The target is a DUF6314 domain-containing protein from Actinomycetes.

Target sequence: MCSVPDAVAYLVGRWSIDRTVIDELSGARGSFIGTAEFRRVGDELLEEESGEFEWGGVTNPASRSHRLVPRADGTADVLFADGRPFHDLDLRTGRWSTRHPCAADFYDGEFTVVSPDEWHLRWRVSGPAKTQLLTSVYRRIPPAGRPPIPAP

Starting binder sequence: MVELPVNPENLDLDEQVELLEEVGLLDRLDEYASAMPLPDGDPANFEFAVIDPDGREYQQVVAYYLDDGEVEVLSVTYYDPDGREAFRQER

All structures and binding effects described here are predicted by computation, and none is measured in a laboratory.

## Design 1: Arg28Asn

Q: What happens if the binder's second helix takes the substitution Arg28Asn?

A: It is predicted to be deleterious, so the starting binder remains the running best. Arg28 hydrogen bonds to the backbone of target Trp55 and Val58 and rests against Val58. Asparagine is probably too short to do the same, although the variant cannot be placed reliably on the target.

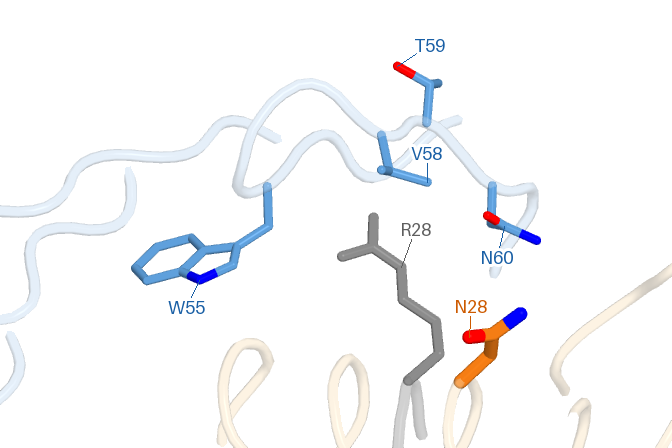
Arg28Asn near target Trp55, Val58 and Asn60, with the old side chain gray, the new one orange and target residues blue. Each close-up shows one of several predicted models, with close polar atoms joined by dashes; some don't hold up in repeat predictions, and the text doesn't count them.

## Design 2: Met36Glu and Glu47Ser

Q: How does the binder fare with Met36Glu in its second helix and Glu47Ser in its first strand?

A: The pair is predicted to be strongly beneficial, and this becomes the running best. Met36 lay against target Phe53, whereas Glu36 forms a salt bridge with target Arg19 and touches Leu134. Ser47 preserves the old contacts with target Asn60 and Pro61, largely through its backbone. Elsewhere, binder Asp42 loses a salt bridge to target Arg64. The new charge pair is a plausible source of the gain, but the two substitutions are not separated here.

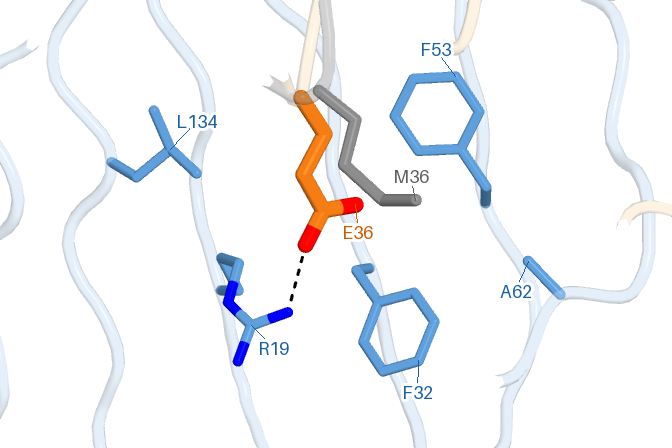
Met36Glu with target Arg19, Phe53 and Leu134.

## Design 3: Leu38Asp and Gln59Phe

Q: What about Leu38Asp, in the binder loop after the second helix, together with Gln59Phe in the second strand?

A: This combination is predicted to be strongly deleterious and is dropped. Leu38 leans on target Arg64 while its backbone hydrogen bonds to Tyr107; binder Gln59 only grazes target Pro61. With no dependable model of the new complex, neither substitution can be singled out.

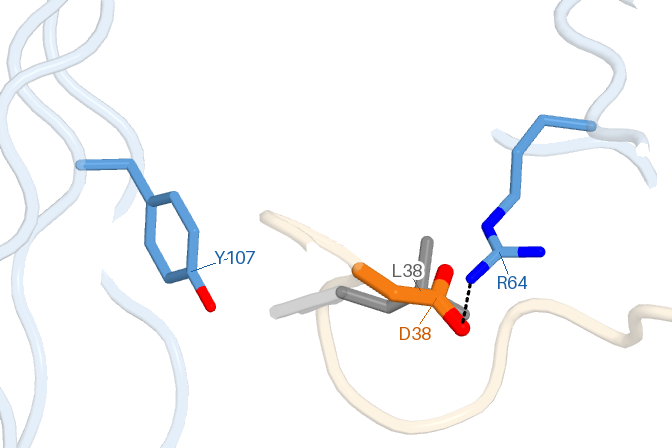
Leu38Asp beside target Arg64 and Tyr107.

## Design 4: Tyr32Phe

Q: Tyr32Phe removes a hydroxyl from the binder's second helix. What follows?

A: A strongly deleterious effect is predicted, and tyrosine stays. Its ring sits against target Phe53 and Ala62, and it hydrogen bonds to Arg64. Phenylalanine keeps the ring, so the polar tip appears to matter, though how the variant would dock is uncertain.

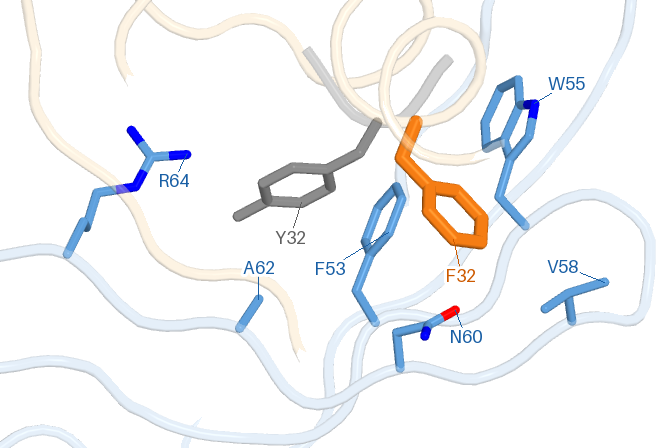
Tyr32Phe among target Phe53, Ala62 and Arg64.

## Design 5: Arg28Thr

Q: How does a small, branched side chain do in the binder, with Arg28Thr?

A: It is predicted to be strongly deleterious, yields no trustworthy binding arrangement, and is discarded. In the running best, Arg28 lies along target Trp55 and Val58, hydrogen bonding to their backbone and to Asn60. Threonine presumably lacks the reach for this.

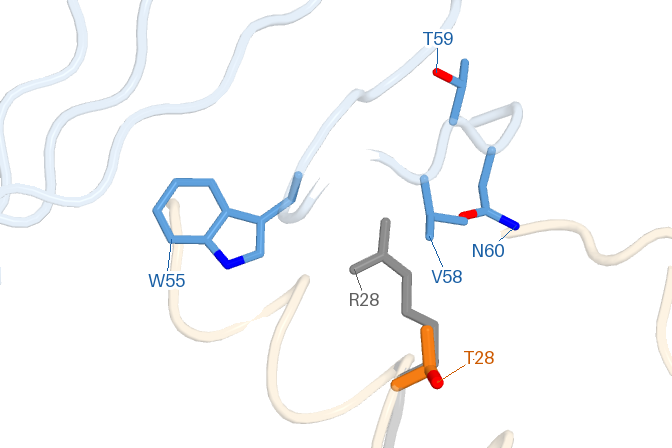
Arg28Thr laid onto the earlier design's pose, near target Trp55, Val58 and Asn60.

## Design 6: Phe46His

Q: What does exchanging rings with Phe46His do in the binder's first strand?

A: The exchange is predicted to be strongly deleterious and is not kept. Phe46 nestles against target Phe53, Asn60 and Ala62. A polar ring may suit this partly hydrophobic patch poorly, but the variant's position is too uncertain to confirm that.

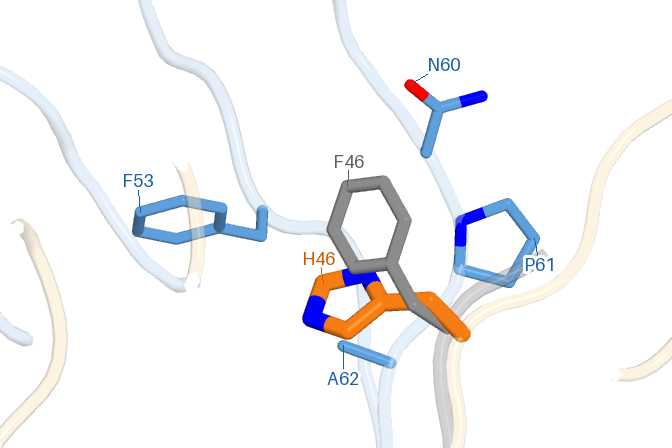
Phe46His with target Phe53, Asn60 and Ala62.

## Design 7: Tyr32Phe and Ser34Glu

Q: Suppose Tyr32Phe comes with Ser34Glu in the same binder helix. What then?

A: Together they are predicted to be strongly deleterious, and neither is retained. Phe32 still meets target Phe53, but loses the Ala62 contact and the hydrogen bond to Arg64. Glu34 keeps serine's backbone hydrogen bond to target Gln132. Tyr32Phe alone was already costly, so it could account for the result.

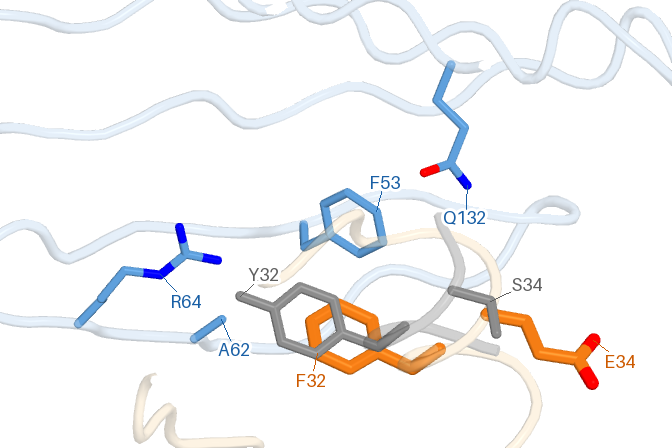
Tyr32Phe and Ser34Glu with target Phe53, Ala62, Arg64 and Gln132.

## Design 8: Pro39Tyr and Asp40Leu

Q: How does the binder's loop respond to Pro39Tyr plus Asp40Leu?

A: The effect is predicted to be strongly deleterious, so the running best stands. Pro39 fits among the rings of target Phe80, Phe86, His100 and Tyr107, while Asp40 touches target Cys102. Tyrosine might crowd that cluster, but the variant has no reliable placement, and either substitution could be responsible.

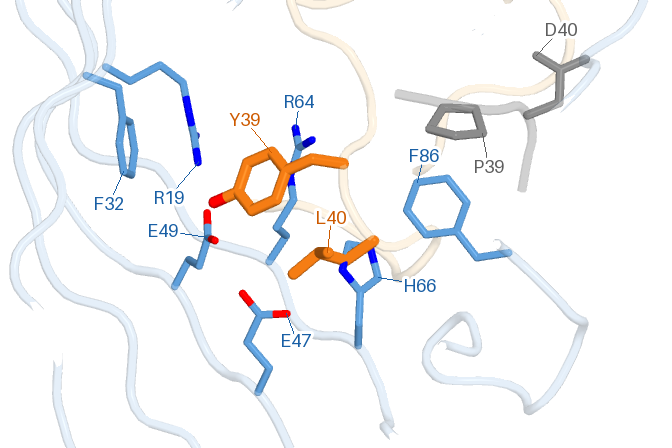
Pro39Tyr and Asp40Leu overlaid on the earlier design's pose, with target Arg64, His66 and Phe86.

## Design 9: Pro43Glu

Q: Pro43Glu adds a negative charge to the same binder loop. Which way does it go?

A: It is predicted to be deleterious, and proline remains. Pro43 only brushes target Arg64, whereas Glu43 comes close to the like charge of target Asp82. Binder Arg28 also loses its hydrogen bond to target Asn60. These costs seem to outweigh gains elsewhere, including a restored salt bridge from binder Asp42 to target Arg64.

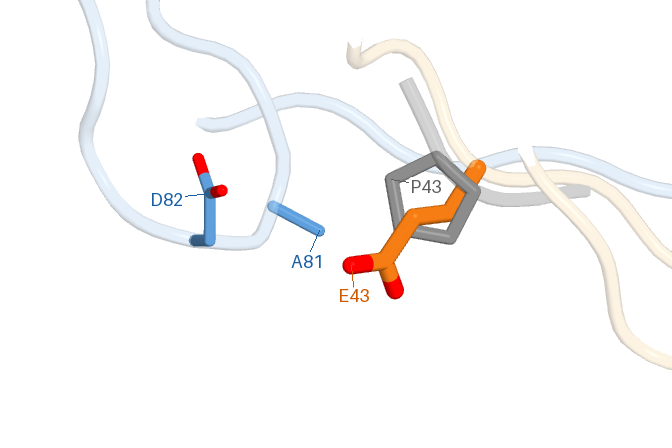
Pro43Glu near target Ala81 and Asp82.

## Design 10: Leu38Phe and Asn45Gly

Q: What comes of pairing Leu38Phe in the binder's loop with Asn45Gly in its first strand?

A: A strongly deleterious result is predicted, and both are set aside. Leu38 contacts target Arg64 and Tyr107, and Asn45 hydrogen bonds to target Ser63 through both backbone and side chain. Phenylalanine may be too bulky, or glycine may loosen the strand; the modelled complex is too doubtful to decide.

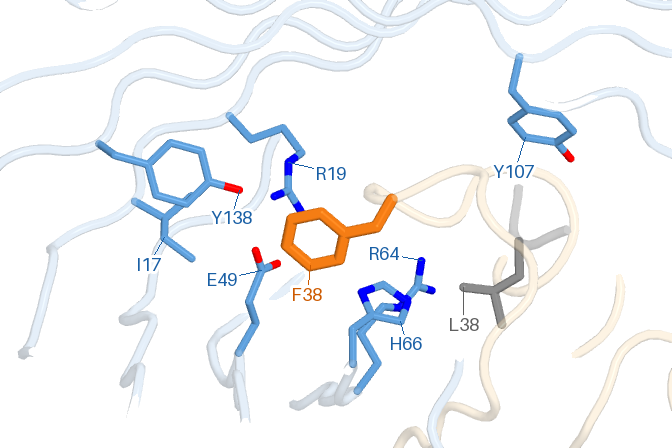
Leu38Phe superimposed on the earlier design's pose, with target Arg64, His66 and Tyr107.

## Design 11: Glu36Lys

Q: What if Glu36Lys reverses a charge in the binder's second helix?

A: The reversal is predicted to be strongly deleterious, and Glu36 stays. Lysine would put a positive charge where glutamate pairs with target Arg19. Repulsion is a likely explanation, though no clear docking arrangement emerges.

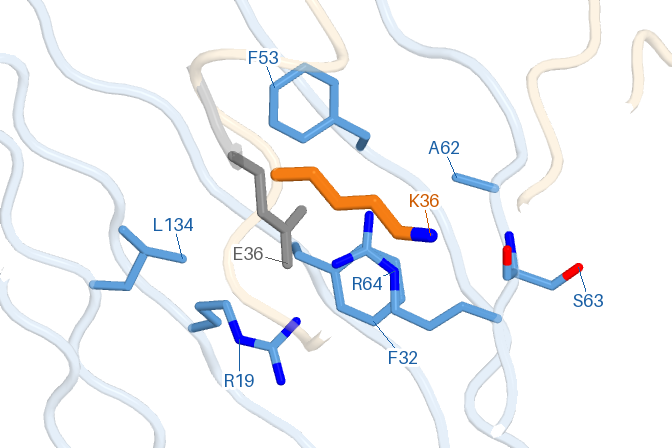
Glu36Lys laid onto the earlier design's pose, near target Arg19, Phe53 and Leu134.

## Design 12: Glu36Ser

Q: And if that binder position becomes small and uncharged, with Glu36Ser?

A: This is predicted to be deleterious, though less so than lysine, and is not adopted. Serine loses the salt bridge to target Arg19 and only skims Phe53 and Leu134. Binder Arg28 also loses its hydrogen bonds to the target backbone. The order of glutamate, then serine, then lysine suggests that negative charge matters here.

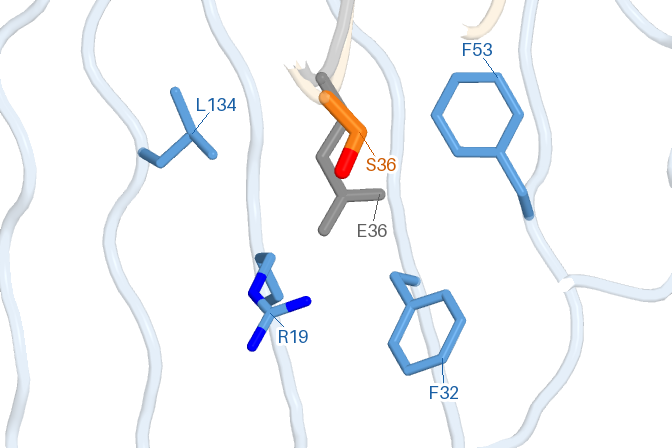
Glu36Ser with target Arg19, Phe53 and Leu134.

## Design 13: Arg28His and Ala44Thr

Q: How do Arg28His in the binder's second helix and Ala44Thr in its first strand fare together?

A: They are predicted to be strongly deleterious, leaving the running best unchanged. Histidine probably cannot span arginine's distance to target Trp55, Val58 and Asn60. Ala44 has only slight contact with target Ser63 and Arg64, but without a credible bound model, threonine may share the blame.

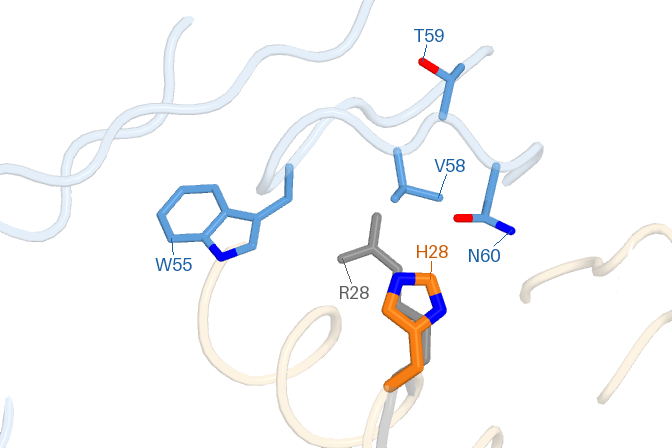
Arg28His overlaid on the earlier design's pose, beside target Trp55, Val58 and Asn60.

## Design 14: Ala44Pro

Q: What does Ala44Pro do on its own in that binder strand?

A: It is predicted to be strongly deleterious, so alanine is retained. Ala44's faint contacts with target Ser63 and Arg64 do not explain this, and the variant's placement is unresolved. Proline restricts the backbone and removes an amide hydrogen, which could disturb the pairing of neighboring Asn45 with target Ser63.

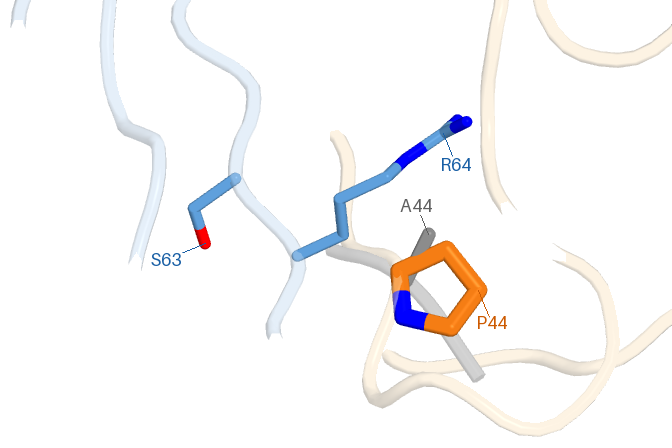
Ala44Pro superimposed on the earlier design's pose, next to target Ser63 and Arg64.

## Design 15: Pro37Gly

Q: Pro37Gly swaps a rigid residue for a flexible one in the binder's loop. What is the effect?

A: The swap is predicted to be strongly beneficial and gives a new running best. Pro37 pressed against target Tyr107, Val125 and Gln132; Gly37 instead makes a backbone hydrogen bond to Tyr107. Binder Tyr32 gains contact with target Trp55 and Asn60, including a hydrogen bond to the latter. Meanwhile, binder Arg28 loses its hydrogen bonds to the target backbone and its contact with Val58. Glycine's freedom may let the loop and helix settle more favorably overall.

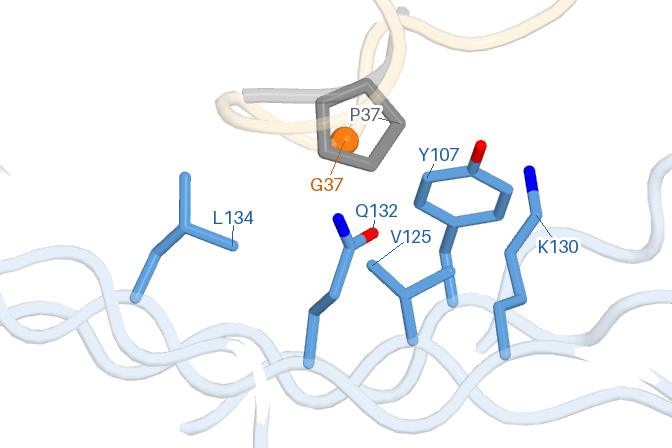
Pro37Gly with target Tyr107, Val125 and Gln132.

## Design 16: Asp42Glu

Q: What happens when Asp42Glu lengthens a binder loop side chain by one carbon?

A: A deleterious effect is predicted, and Asp42 is kept. In this background, either residue forms a salt bridge with target Arg64, hydrogen bonds to His66, and lies against His66 and Phe80. The contacts therefore do not explain the difference.

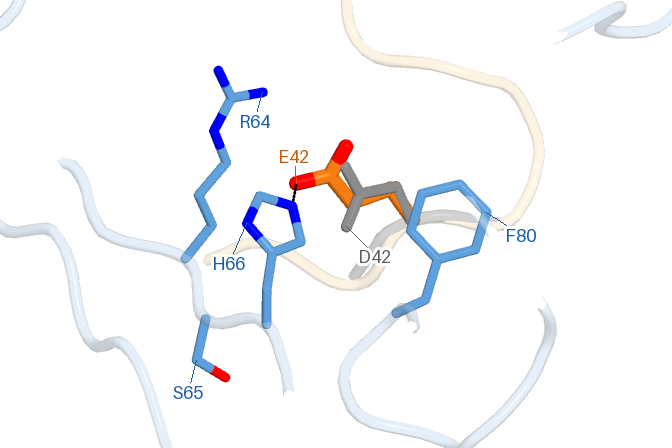
Asp42Glu among target Arg64, His66 and Phe80.

## Design 17: Phe46Leu

Q: How does the binder's first strand take Phe46Leu?

A: The substitution is predicted to be beneficial and joins the running best. Leu46 keeps contact with target Asn60 and Ala62 but leaves Phe53. Binder Arg28 regains its Val58 contact and its hydrogen bonds to the target backbone, while binder Tyr32 gives up target Trp55 and Asn60. Given the histidine result, this position seems to favor a hydrophobic side chain, with no need for a ring.

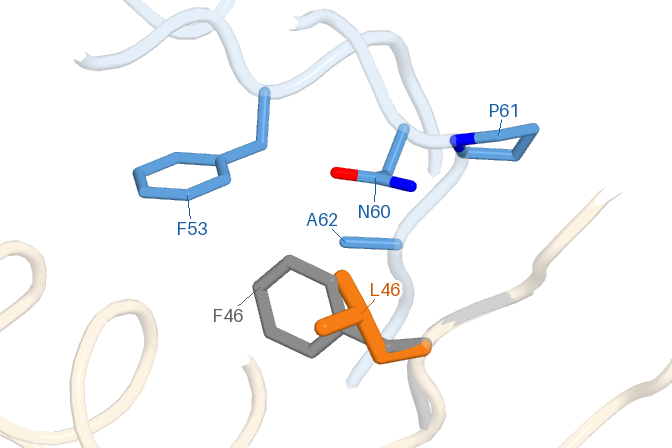
Phe46Leu with target Phe53, Asn60 and Ala62.

## What this target wants

The overall best is design 17, which carries Met36Glu, Pro37Gly, Phe46Leu and Glu47Ser. Together these are predicted to be strongly beneficial relative to the start, and the interface is modelled with confidence.

Final binder sequence: MVELPVNPENLDLDEQVELLEEVGLLDRLDEYASAEGLPDGDPANLSFAVIDPDGREYQQVVAYYLDDGEVEVLSVTYYDPDGREAFRQER

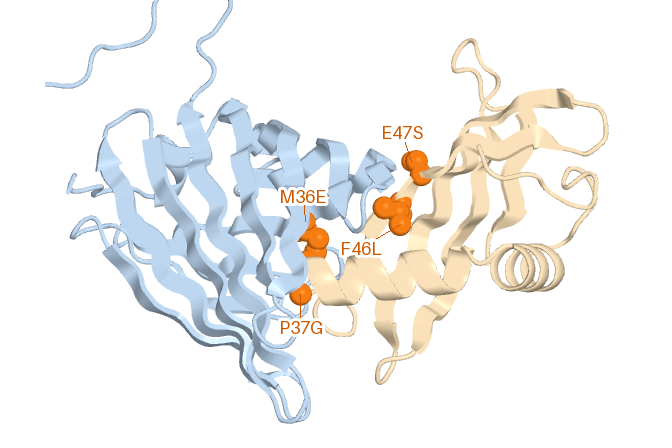
The whole final complex, with the target pale blue, the binder pale orange and side chains that differ from the start as orange spheres.

In the binder's helix, the predictions favor a long arginine at 28 reaching toward target Trp55, Val58 and Asn60, and a glutamate at 36 opposite target Arg19. At 32, against target Phe53, they prefer tyrosine to phenylalanine, although its hydrogen bond comes and goes between models.

In the loop, they favor glycine at 37 and aspartate over glutamate at 42, beside target His66. Binder Leu38 covers target Arg64 and Pro39 occupies the target's aromatic cluster, though both were changed only alongside other positions. In the strand, they favor leucine at 46, flanked by Asn45 and Ser47, whose backbones pair with target Ser63 and Pro61.

The predictions argue against shorter side chains at binder position 28, positive charge at 36, negative charge at 43 near target Asp82, proline at 44 and a polar ring at 46.